User: The target is the putative Se/S carrier protein-like domain-containing protein from Carboxydocella.

Target sequence: MIRELIKLKNFCCLVFSSAQQALAAEHIVDTRALPALIIPTPRIITASCGLSLKCRLEDEATVTAVLRAEGIEPEACYICTEGQLPVLKWKGT

Starting nanobody, numbered sequentially along the chain: DVQLVESGGGLVQPGGSLRLSCAASESILSINFLAWYRQGPGEQRELVAVILNSGGTWYADSVKGRFTISRDNAKNMVYLLMSNLRPEDTAVYYCNRAVNAPWGQGTQVTVSS

All structures and binding effects here are model predictions, so experiments might show something different.

The first mutant combines F33->E and N53->D in the binder. F33 rests against target L34, T62 and V66, and N53 hydrogen-bonds to target R32. Does the pair undermine what the starting design already does well?

Model: Yes, it severely undermines predicted binding, and no reliable bound arrangement emerges. Burying a charged glutamate against target L34 and V66 is a plausible cause, though the two replacements are not separated here. The starting design remains the current lead.

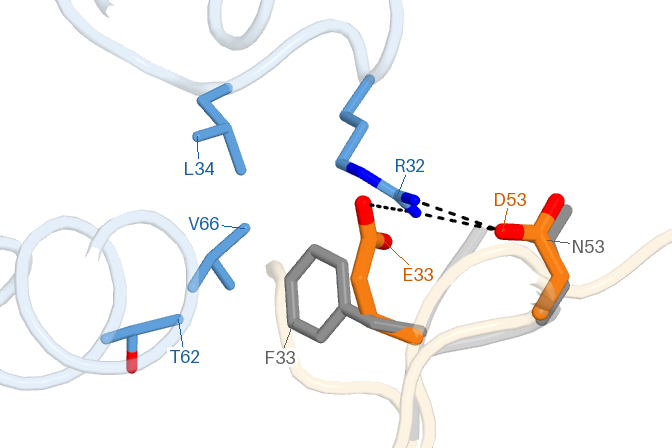
F33->E and N53->D near target R32, L34, T62 and V66, with old side chains gray, new ones orange and target residues blue. Throughout, dashed lines are the polar contacts of just the one model drawn; the text counts only contacts that most of the models share.

User: Binder T57, in CDR2, only grazes target A69. Is T57->E deleterious to binding?

Model: Yes, it is predicted to be highly deleterious. The binder no longer has a dependable placement. Such a faint original contact does not explain the loss, although the added charge may be unwelcome.

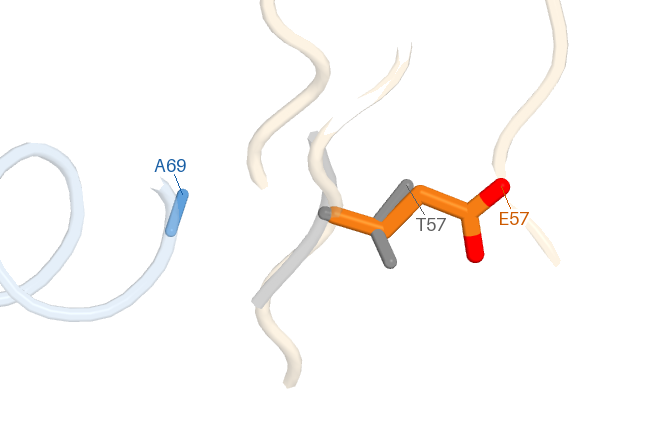
T57->E beside target A69.

User: Binder L52 lies against target R32, A69 and E70, while binder G56 brushes A69. Is the mutant with L52->W and G56->V going to bind worse?

Model: Yes, far worse in the prediction, which leaves the complex uncertain. Both replacements add bulk, so they may crowd the target helix around A69.

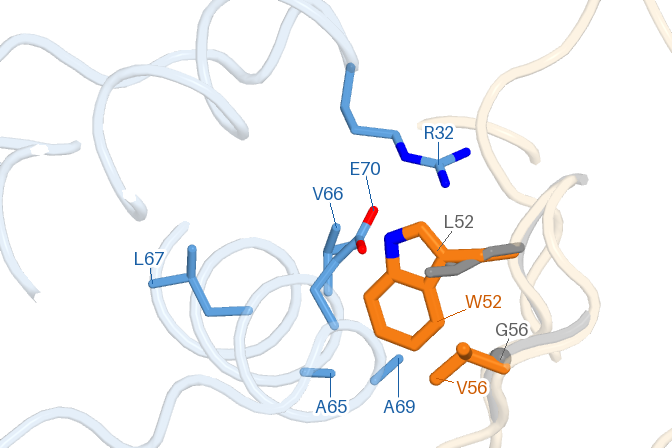
L52->W and G56->V laid onto the earlier design's pose, near target R32, V66, A69 and E70.

User: Binder G56 and T57 both skim target A69. Does G56->F with T57->E strengthen the binder's hold?

Model: No, modelled binding gets much weaker, without a trustworthy fit. T57->E is already very damaging alone, so the phenylalanine's own effect cannot be read from this pair.

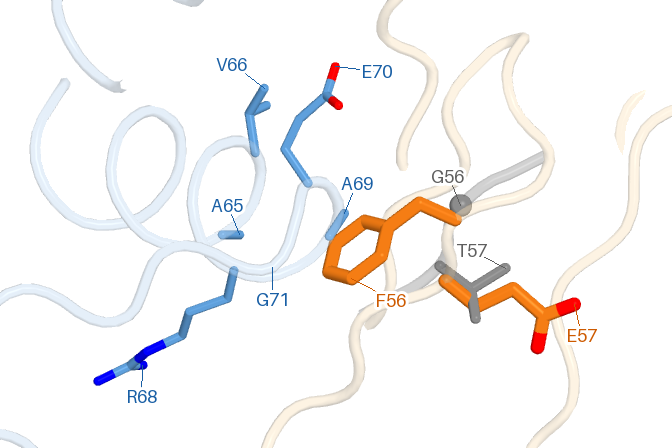
G56->F and T57->E overlaid on the earlier design's pose, near target R68, A69 and E70.

User: Binder V50 just reaches target A65 and V66. Is binding worse or better with V50->Y?

Model: Much worse, by prediction, and the binder finds no clear seat on the target. A tyrosine ring probably needs more room than this spot against the helix offers.

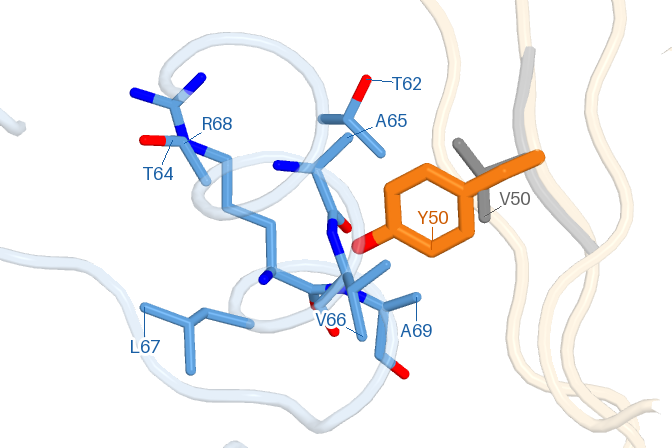
V50->Y laid onto the earlier design's pose, near target T62, A65, V66 and A69.

User: Binder N32, in CDR1, leans on target R32 and shares a backbone hydrogen bond with it. Does N32->L undermine what the current lead does well?

Model: Yes, it undermines predicted binding, and the new contacts are too uncertain to describe. Leucine is similar in size but nonpolar, so it may be a poorer neighbor for the charged arginine. The starting design stays the current lead.

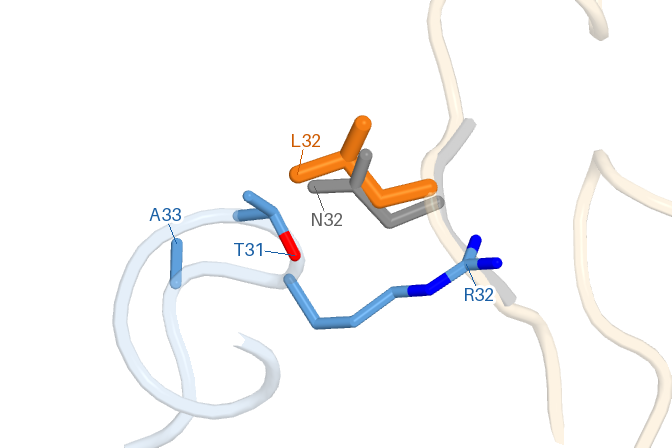
N32->L beside target T31, R32 and A33.

User: The next mutant pairs N32->D with W58->N. Binder N32 has those contacts with target R32, and binder W58 covers target A65, R68 and A69. Is the pair deleterious?

Model: No, it is predicted to be highly advantageous, and this mutant becomes the current lead. Binder D32 keeps the backbone hydrogen bond and the packing, while N58 meets the same target residues as the tryptophan. The contacts alone therefore do not explain the gain. A negative charge near target R32 may help, as may a smaller side chain against the helix, but neither replacement can be credited alone.

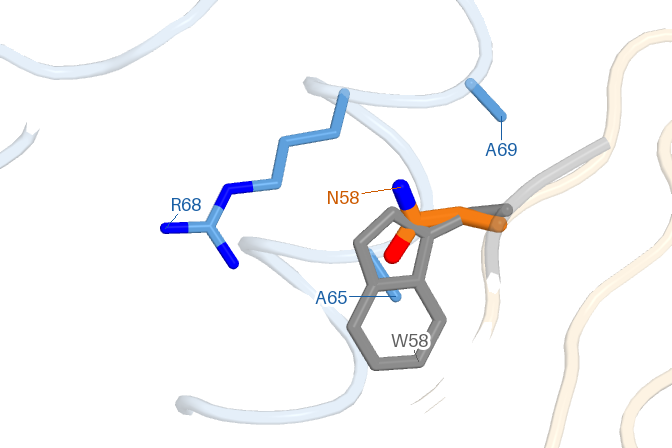
W58->N against target A65, R68 and A69.

User: Binder N53 hydrogen-bonds to target R32 in the current lead. Is the N53->D mutant going to bind worse?

Model: No, it is expected to bind better, and D53 is carried forward. The hydrogen bond becomes a salt bridge with target R32, so aspartate probably helps by adding charge attraction with almost no change in shape. This points to F33->E as the trouble in the first mutant, although the background differs.

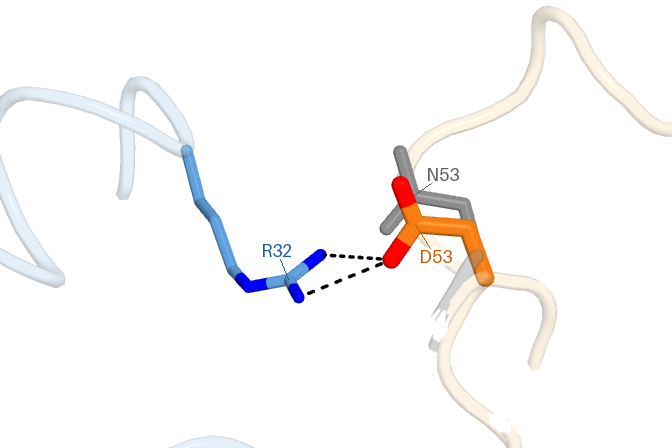
N53->D beside target R32.

User: Binder F33 sits on target L34, T62 and V66, and binder L52 on target R32, A69 and E70. Do F33->L and L52->M strengthen the hold?

Model: No, computed binding gets weaker, so neither is kept. L33 retains only target V66, while M52 keeps the leucine's partners and adds V66. Elsewhere, binder S54 gains a hydrogen bond to target E70, and binder V99 meets target L34. These additions may not repay the lost coverage of the aromatic ring, though the flexible methionine could also carry a cost.

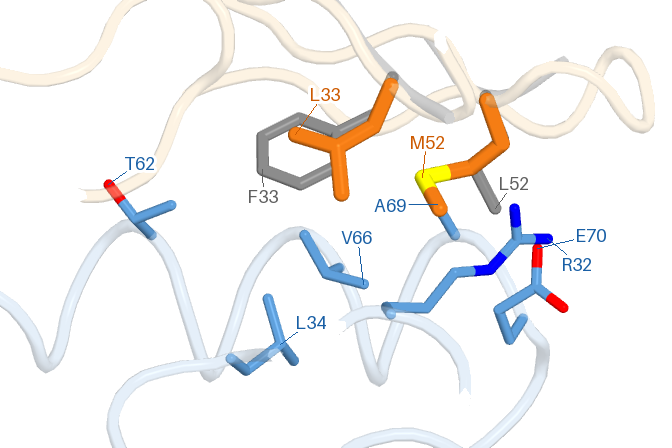
F33->L and L52->M among target R32, L34, T62, V66, A69 and E70.

User: Binder S54 lightly touches target R32, and binder N58 lies along target A65, R68 and A69. Is binding worse or better with S54->F and N58->D?

Model: Far worse in the prediction, so the current lead stands. F54 settles against target E70, and D58 keeps target A65 and R68 but loses A69. A large hydrophobic ring may suit the charged E70 poorly, and aspartate may be harder than asparagine to shield from water against the helix.

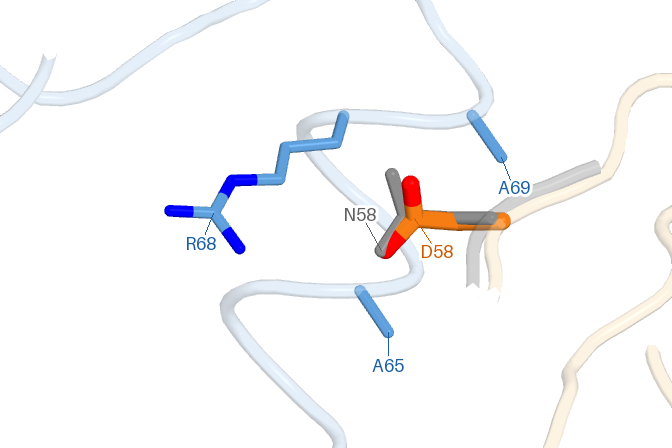
N58->D near target A65, R68 and A69.

User: Binder V99, in CDR3, now contacts target P35 and T62. Does V99->P undermine the current lead?

Model: No, it keeps pace in predicted binding, but it is not adopted. P99 touches target D59 and T62, and binder R97 gains a hydrogen bond to the backbone of target R32. These gains may roughly offset losing target P35.

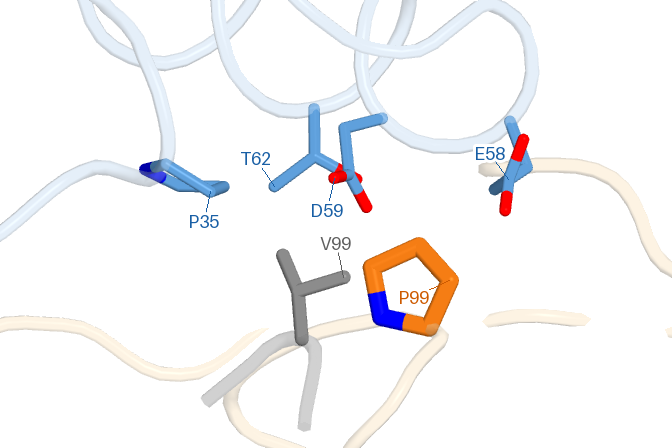
V99->P near target P35, E58, D59 and T62.

User: Binder F33 covers target L34, T62 and V66, and binder N58 meets target A65, R68 and A69. Is F33->Y with N58->D deleterious?

Model: Yes, it is deleterious as modelled, and both are left behind. Y33 keeps the phenylalanine's partners, while D58 again loses target A69. That recurring loss casts suspicion on the aspartate, but placing a tyrosine hydroxyl at a largely nonpolar patch could also hurt.

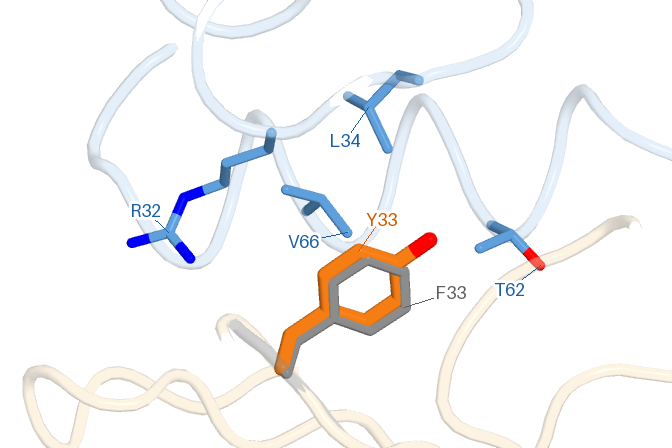
F33->Y near target R32, L34, T62 and V66.

User: Binder V50 now rests on target A65, and binder D53 forms its salt bridge with target R32. Is the mutant with V50->A and D53->N going to bind worse?

Model: Yes, it is expected to bind far worse, with no well-defined complex. Restoring asparagine undoes an earlier gain, and alanine may leave a gap beside target A65.

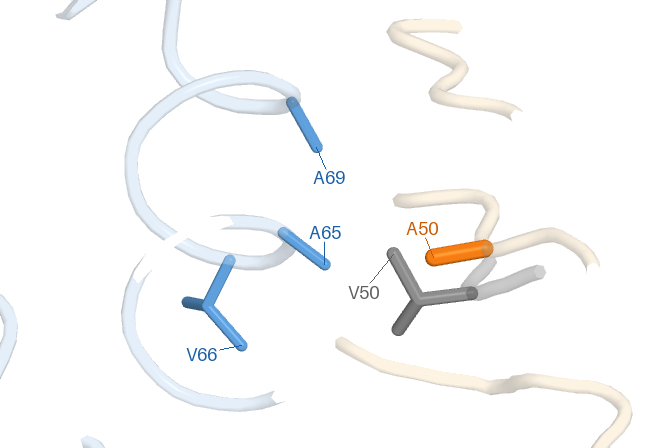
V50->A near target A65, V66 and A69.

User: Does D53->T alone, at the binder position that pairs with target R32, strengthen the hold?

Model: No, predicted binding gets weaker, and D53 stays. Threonine hardly reaches the arginine, and the salt bridge is gone. Both neutral residues seen here, asparagine and threonine, trail aspartate, which suggests that the charge matters.

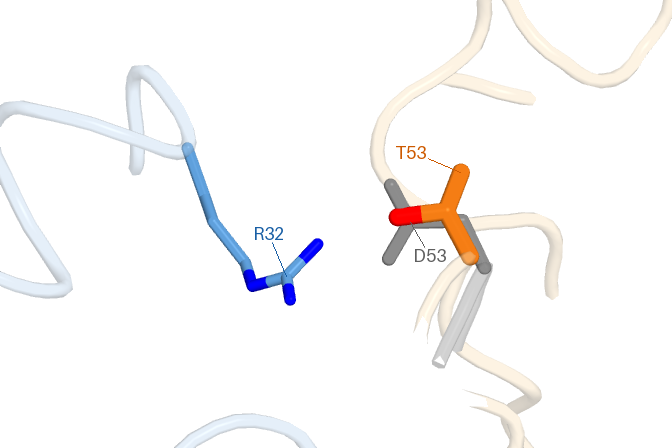
D53->T beside target R32.

User: Binder G56 grazes target A69, and binder A98 has no lasting target contact. Is binding worse or better with G56->S and A98->P?

Model: Better, by prediction, and both join the current lead. S56 nestles against target A69, and P98 brushes target T62. Binder D32 also gains a salt bridge with target R32, while binder R97 hydrogen-bonds to that arginine's backbone. Serine may fill a small space, and proline may steady CDR3 in a useful shape, but their shares are unknown.

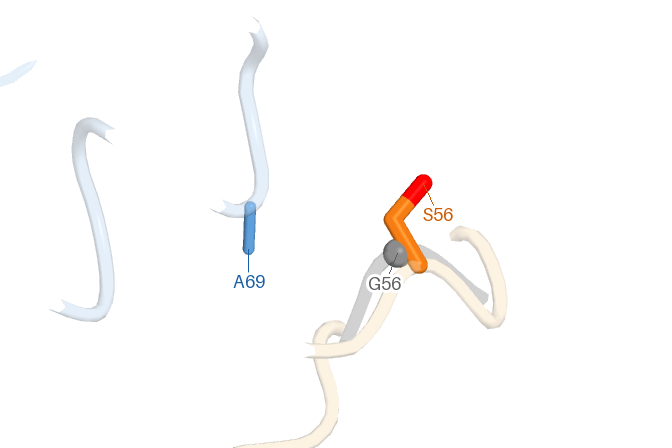
G56->S beside target A69.

User: Binder F33 still lies on target L34, T62 and V66, with binder P98 just reaching T62. Do F33->G and P98->D undermine the current lead?

Model: Yes, they badly undermine computed binding, and no credible placement remains. Glycine removes the ring from the hydrophobic patch, while aspartate adds charge and may loosen CDR3. Either could account for the loss, and neither is kept.

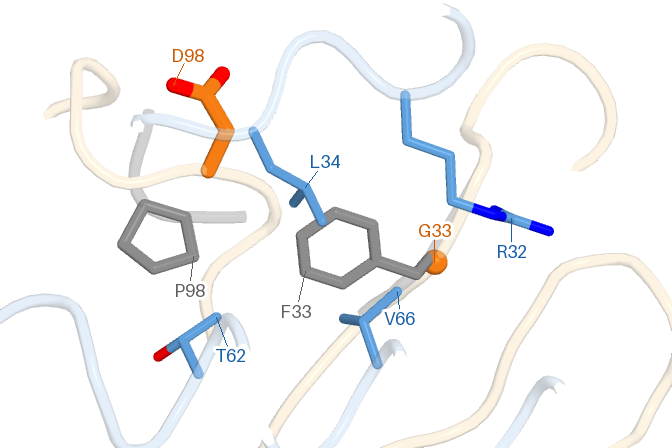
F33->G and P98->D overlaid on the earlier design's pose, near target R32, L34, T62 and V66.

User: In the current lead, binder V99 makes only faint contact with target P35. Is V99->P deleterious in this setting?

Model: No, it is predicted to be advantageous, and it is carried forward. P99 now sits against target P35, ring beside ring. The same replacement is neutral without binder S56 and P98, so its value depends on context. Perhaps the adjacent prolines shape CDR3 to present P99 to the target loop.

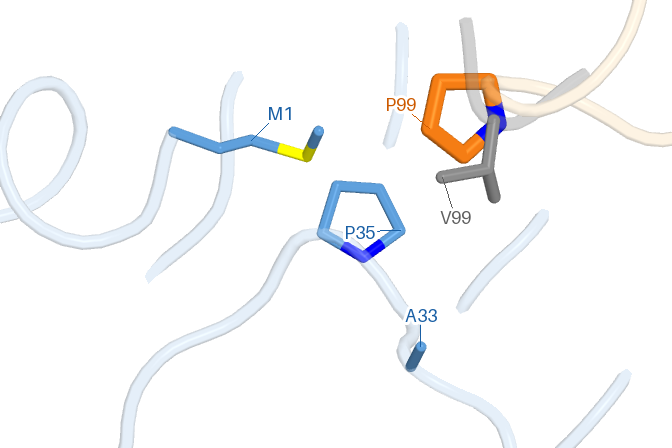
V99->P near target M1, A33 and P35.

User: Which design is best overall?

Model: This last mutant, which is predicted to bind far better than the start and has a confidently modelled interface. It carries N32->D, N53->D, G56->S, W58->N, A98->P and V99->P.

Final sequence: DVQLVESGGGLVQPGGSLRLSCAASESILSIDFLAWYRQGPGEQRELVAVILDSGSTNYADSVKGRFTISRDNAKNMVYLLMSNLRPEDTAVYYCNRPPNAPWGQGTQVTVSS

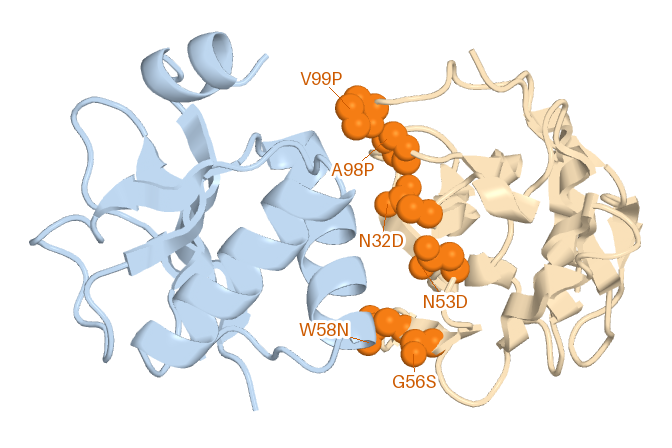
The whole final complex, with the target pale blue, the binder pale orange and side chains that differ from the start as orange spheres.

User: What does this target want from a binder?

Model: The predictions favor negative charge around target R32. Binder D53 has the clearest support, while D32 adds another salt bridge and R97 holds the arginine's backbone. Next to that, they favor phenylalanine at binder position 33, spanning target L34, T62 and V66, although every alternative there comes with a second replacement.

Along the target helix from A61 to E70, the favored design uses modest side chains: nonpolar L47, V50 and L52, and neutral polar S56 and N58. Binder Y37 adds a hydrogen bond to target T62, though neither it nor L47 is varied. In CDR3, the predictions favor P99 against target P35 once binder S56 and P98 are present.

They disfavor tyrosine at binder position 50, glutamate at 57, leucine at 32 and losing the charge at 53. With less certainty, because the evidence comes from paired replacements, they also argue against giving up F33, shrinking V50, putting aspartate at 58, or placing bulky side chains at 52, 54 and 56.